Researcher: The surface our minibinder covers is a patch of strands and arginine-rich loops on an RcnB family protein from Ramlibacter algicola.

The target, possibly a single domain, is: MHVPHGPEFRRGARLPHELRARPYVVGNWRAYHLAPPRRGYEWVQVGPDFVLTAIGSGVIATVVLR

The starting binder, our first template, is: SIKRELARAKAKIESLAPKLDGEFADEVELILDIANEYLARLDRIEEGGQEGGEAAAELLAEVANFISVIRDLIAEMRRALAEQRRNQ

Co-folded model of the target and the binder:
């Protein structure tokens, strides 16, 4: 099982720098039935899951487990 | 105590944010919301007194990790403030 459930994959953690670039940033969030990201945030896909992160800092606001 | 460390880190963010004219507004809002959530959870453990040892230990580890995130943001904000003042 791959699960992004270490201390680095929860609300308040900082997403690893490697995951904050293409191809992991999700532009087509509607296709995944995700909520629209608020200004300054982006969805990032981590395996089957998605995290909403602050673009500048990489701080995770929300984790959606799929 | 880790609760005191978190409160101190939160206060530092609150002190720096006005000096940066909104540059970090989104991150600050998120960080302060999360800090308040952790402080409330820590208060509940202190008030209840009977939180399971494993659950309490997990919370303390989460808070410790979050404090490191705040400290990184503080460092970024300090660098931004220094750069701002250098350009004036």
């Amino acid at each position: 099982m791959h699960v992004p459930h270490g201390p680095e994959f929860r609300r308040g953690a900082r997403l690893p720098h490697e995951l904050r670039a293409r191809p992991y940033v999700v532009g087509n969030w509607r296709a995944y039935h995700l909520a629209p990201p608020r200004r300054g945030y982006e969805w990032v896909q981590v395996g089957p899951d998605f995290v909403l992160t602050a673009i500048g800092s990489g701080v995770i606001a929300t984790v959606v487990l799929r | 105590s880790i609760k005191r460390e978190l409160a101190r880190a939160k206060a530092k963010i609150e002190s720096l944010a006005p000096k940066l004219d909104g540059e970090f507004a989104d991150e600050v809002e998120l960080i302060l919301d999360i800090a308040n959530e952790y402080l409330a959870r820590l208060d509940r453990i202190e008030e209840g007194g009977q939180e399971g040892g494993e659950a309490a230990a997990e919370l303390l580890a989460e808070v410790a990790n979050f404090i490191s995130v705040i400290r990184d943001l503080i460092a970024e904000m300090r660098r931004a403030l220094a750069e701002q003042r250098r350009n004036q």

Modeller: The binder's helix 2 lays L30 on target Y41, V59 and A61, while helices 2 and 3 both meet the loop from R10 to R14. Every structure and binding verdict here is computed rather than measured.

Researcher: Can you tell me whether V69F weakens the binder?

Modeller: Yes, the prediction is far weaker, with no reliable pose. In helix 3, V69 only grazes target G12, A13, R14 and V59, and a phenyl ring probably overfills that space.

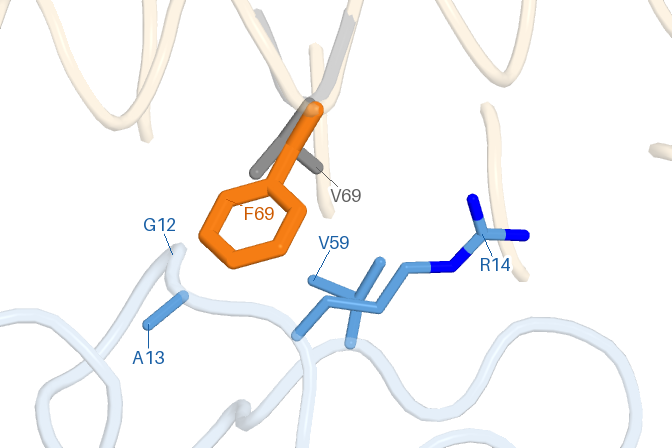
V69F overlaid on the template's pose near G12, A13, R14 and V59, with the old side chain gray, the new one orange and target residues blue. The close-ups each come from a single predicted structure, whose polar contacts are dashed; the text follows the consensus of the predictions, so the two can differ.

Researcher: Tighter or looser binding after A7E+E62A+V69I?

Modeller: Looser, as modelled. I69 settles against target A13 and R14, but A62 nearly loses the contact E62 had with R10. The binder's E27 also leaves S57, and E76 loses its salt bridge to R14. Position 7, in helix 1, stays clear of the target. No single substitution can take the blame.

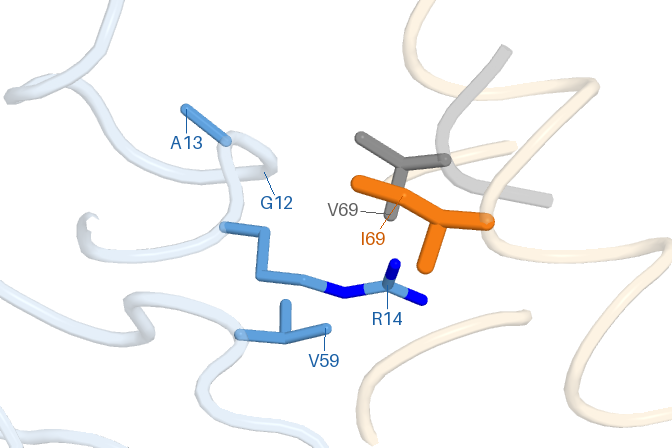
V69I with target G12, A13, R14 and V59.

Researcher: Does E29V+V69S make a better binder?

Modeller: No, a much worse one by prediction, with no dependable placement. Valine cannot keep the salt bridge from E29, in helix 2, to target R38, and serine offers less nonpolar surface at 69. Either could matter.

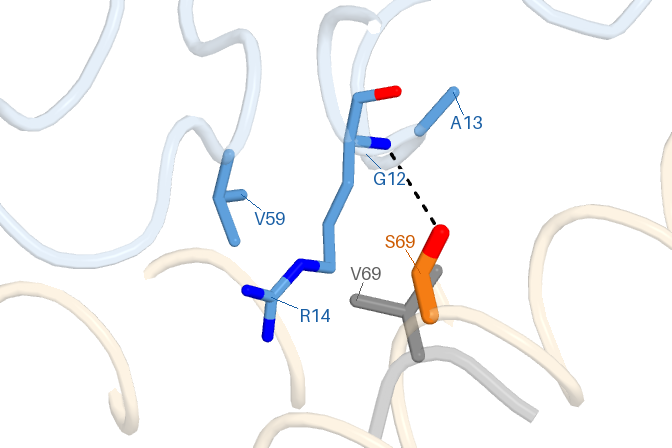
V69S with target G12, A13, R14 and V59.

Researcher: Would E29I+L30I+Y38Q hurt the grip?

Modeller: Yes, severely in the prediction, which finds no convincing complex. These helix 2 substitutions remove the bridge to target R38, reshape the leucine lying on Y41, V59 and A61, and replace a tyrosine skimming R10 and R11. Isoleucine branches close to the backbone, which may suit the helix and that patch poorly.

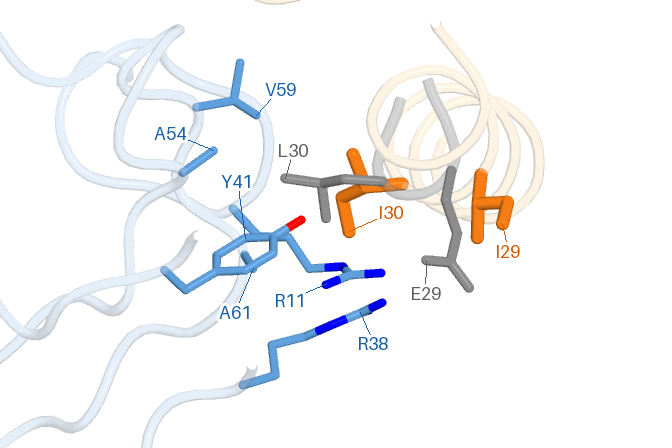
L30I and E29I with target R11, R38, Y41, A54, V59 and A61.

Researcher: Might E27D+D33E give a weaker binder?

Modeller: Not weaker; stronger, in fact, as computed, so this mutant becomes the template. In helix 2, the shorter D27 hydrogen-bonds to target S57, where E27 merely rested. The longer E33 forms a salt bridge with R11, which D33 hardly reached. The binder's D72 loses its bridge to R14, but the two new acid lengths seem to compensate.

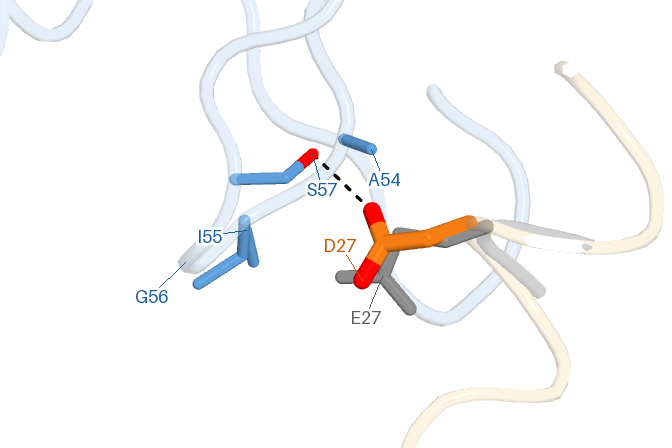
E27D with target A54, I55, G56 and S57.

Researcher: Is binding tighter or looser with L73I?

Modeller: Predicted tighter, and we carry it forward. L73, in helix 3, has no consistent target contact, whereas isoleucine brushes R14 and S57. Meanwhile the binder's I31 loses its packing on V59. Such small shifts don't really explain the gain.

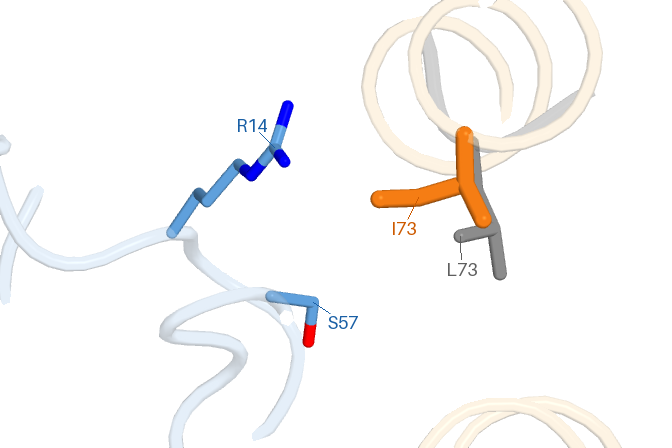
L73I with target R14 and S57.

Researcher: Is E33R+E37K+E76K an improvement?

Modeller: No, it is predicted to be far worse, and its position is uncertain. E33 and E37 pair with target R11, and E76 with R14. Reversing those charges puts positive side chains opposite arginines, so repulsion is the likely cause.

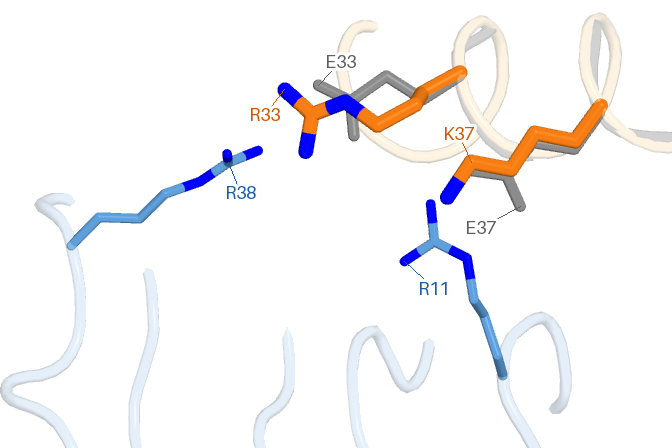
E37K and E33R overlaid on the template's pose near target R11 and R38.

Researcher: Would N65Y+V69S harm the binder's hold?

Modeller: Yes, the model expects weaker binding. N65, in helix 3, just skims target P7 and R10, while tyrosine packs against P7 and E8. S69 goes beyond valine's light touch, resting on R14 and hydrogen-bonding to its backbone. The binder's Y38, E58 and D72 gain contacts too, so contacts don't account for the decline. Partly burying a polar serine might carry a cost.

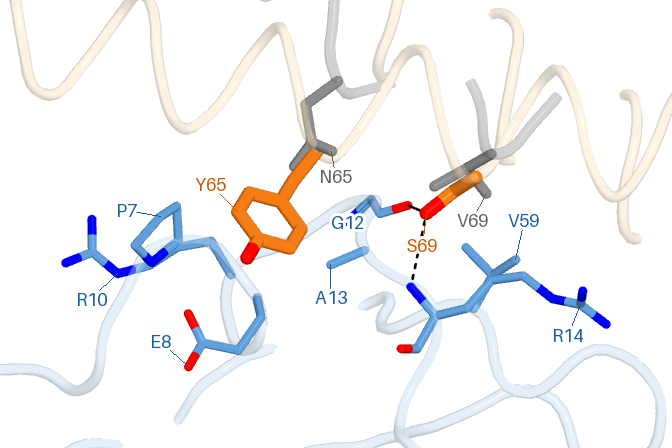
V69S and N65Y with target P7, E8, R10, G12, A13, R14 and V59.

Researcher: I wonder whether I34N+E62K+E76S weakens binding.

Modeller: Yes, greatly, as predicted, and no trustworthy pose emerges. Polar asparagine replaces I34, the helix 2 residue lying against target R11 and G12. Lysine brings positive charge toward R10, where E62 packs, and serine gives up the bridge to R14. The first two look chemically unfavorable, though neither is isolated.

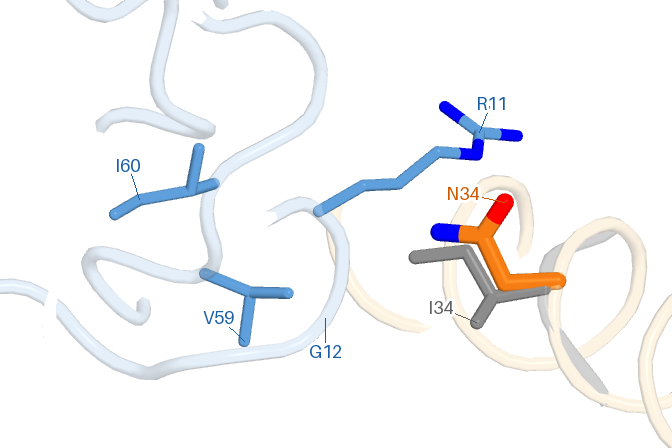
I34N overlaid on the template's pose near target R11, G12, V59 and I60.

Researcher: Tighter or looser with D26S+E29M?

Modeller: Neither, really, in the prediction, so the template stays. D26, in helix 2, only grazes target R39, G40 and Y41. Serine nestles against G40 and Y41, and its backbone hydrogen-bonds to Y41, while M29 trades the R38 salt bridge for a faint touch. Gain and loss may cancel, or both may be minor.

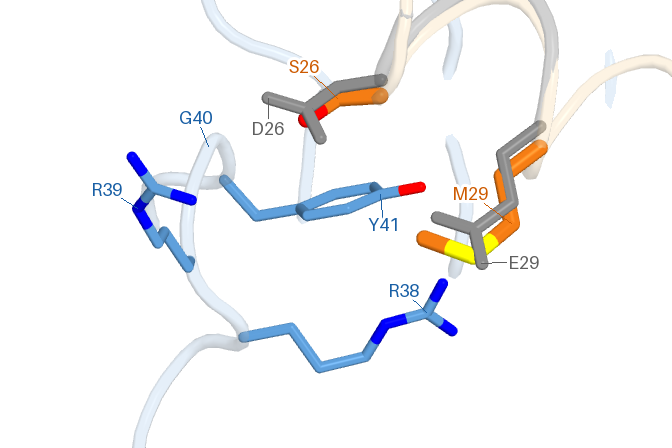
D26S and E29M with target R38, R39, G40 and Y41.

Researcher: Does E46A make the binder better?

Modeller: No, predicted binding is no different, and we leave it out. Neither glutamate nor alanine at this helix 2 position keeps any contact with the target.

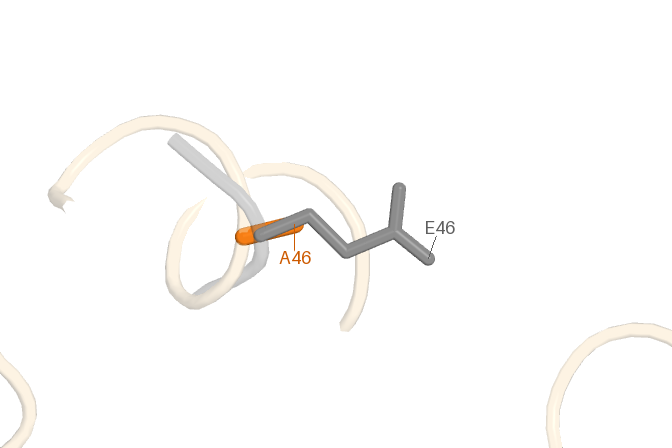
E46A, with no target residue close enough to draw.

Researcher: Would D26V+E62H+V69I hurt the grip?

Modeller: No, it is expected to improve it, and this becomes the template. V26 packs against target G40 and Y41, which aspartate only grazed. H62 keeps the contact with R10. I69 rests on A13 and R14 more fully than valine, and the binder's I73 now leans on R14 too. Closer nonpolar packing is a plausible reason, but V69I also appears in the weaker A7E+E62A+V69I, so it guarantees nothing.

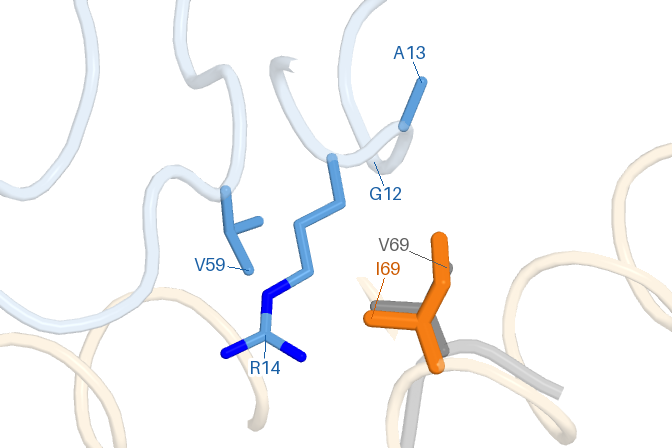
V69I with target G12, A13, R14 and V59.

Researcher: Could you tell me if V26H+I69W+E76Q is a weaker binder?

Modeller: Yes, far weaker by prediction, without a credible pose. It disturbs V26 on target G40 and Y41, I69 on A13 and R14, and the E76 bridge to R14. Given the V69F result, I suspect crowding by tryptophan, although the other substitutions may contribute.

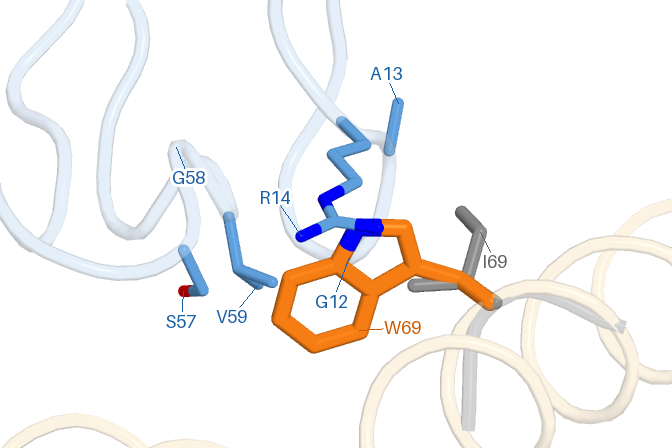
I69W overlaid on the template's pose near target G12, A13, R14, S57, G58 and V59.

Researcher: Does I34Y tighten or loosen binding?

Modeller: It loosens predicted binding sharply, leaving the placement unresolved. I34 sits against target R11 and G12. Glycine has no side chain, so the binder can approach the loop closely there, and a tyrosine ring probably cannot fit.

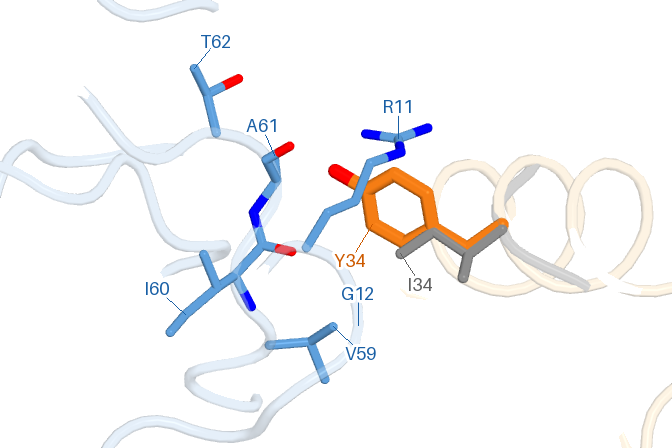
I34Y overlaid on the template's pose near target R11, G12, V59, I60, A61 and T62.

Researcher: Do we get a better binder from E76A?

Modeller: No, it is modelled as about equal, so E76 stays. Alanine loses the salt bridge to target R14, but the binder's D72 picks one up, and I73 shifts from R14 to S57. A neighboring acid can apparently stand in.

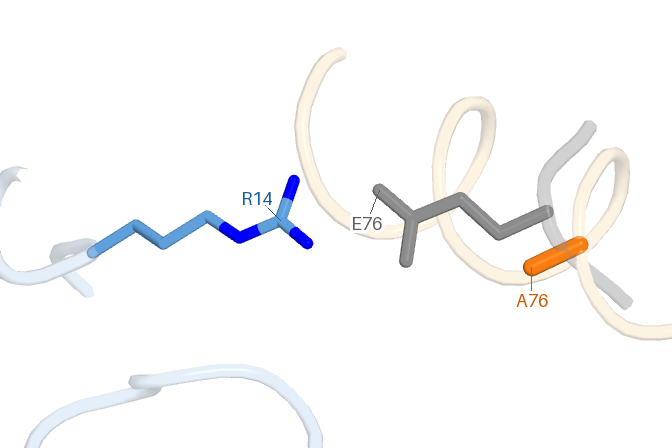
E76A with target R14.

Researcher: Would E58R hurt the binder's hold?

Modeller: No, predicted binding holds steady, and the template is unchanged. Neither side chain at this helix 3 position has a lasting target contact, though the binder's I73 loses its packing on R14. Charge reversal seems tolerable here because it doesn't directly engage an arginine.

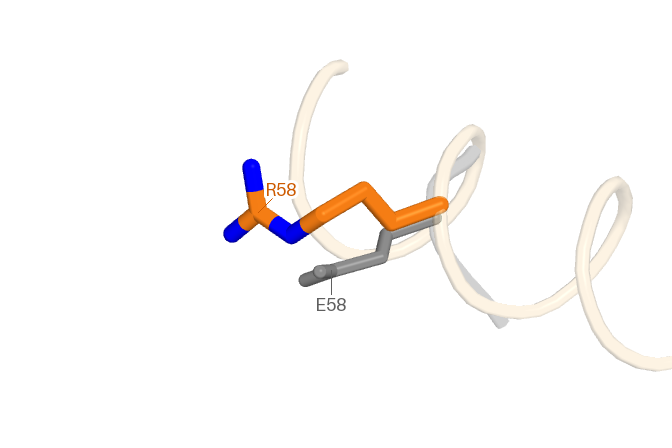
E58R, with no target residue close enough to draw.

Researcher: Which design is best overall?

Modeller: The one carrying D26V+E27D+D33E+E62H+V69I+L73I. It is predicted to bind far better than the starting design, with a confidently modelled interface.

Its sequence is: SIKRELARAKAKIESLAPKLDGEFAVDVELILEIANEYLARLDRIEEGGQEGGEAAAELLAHVANFISIIRDIIAEMRRALAEQRRNQ

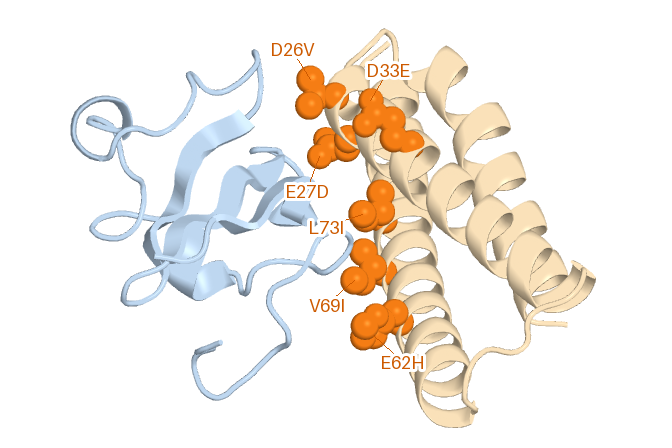
The final complex, with the target pale blue, the binder pale orange and side chains that differ from the start as orange spheres.

Researcher: So what does this target want from a binder?

Modeller: The predictions favor compact nonpolar side chains bordered by acids. On helix 2, that means V26 on target G40 and Y41, L30 on Y41, V59 and A61, and I34 on R11 and G12. On helix 3, F66 covers G12, I69 meets A13 and R14, and I73 adds packing on R14.

Among polar residues, they favor the short D27 for hydrogen bonds to target S57, glutamates at 33 and 37 for R11, and an acid at 76 or 72 for R14. H62 and N65 serve R10 by packing and hydrogen bonding. Several of these choices arrive together, so their individual worth is uncertain, while binder positions 46 and 58 look tolerant.

The clearest things to avoid are aromatic rings at binder positions 34 and 69. Combined mutants also argue against polar residues at those positions, and against positive charges facing the target's R10, R11 and R14.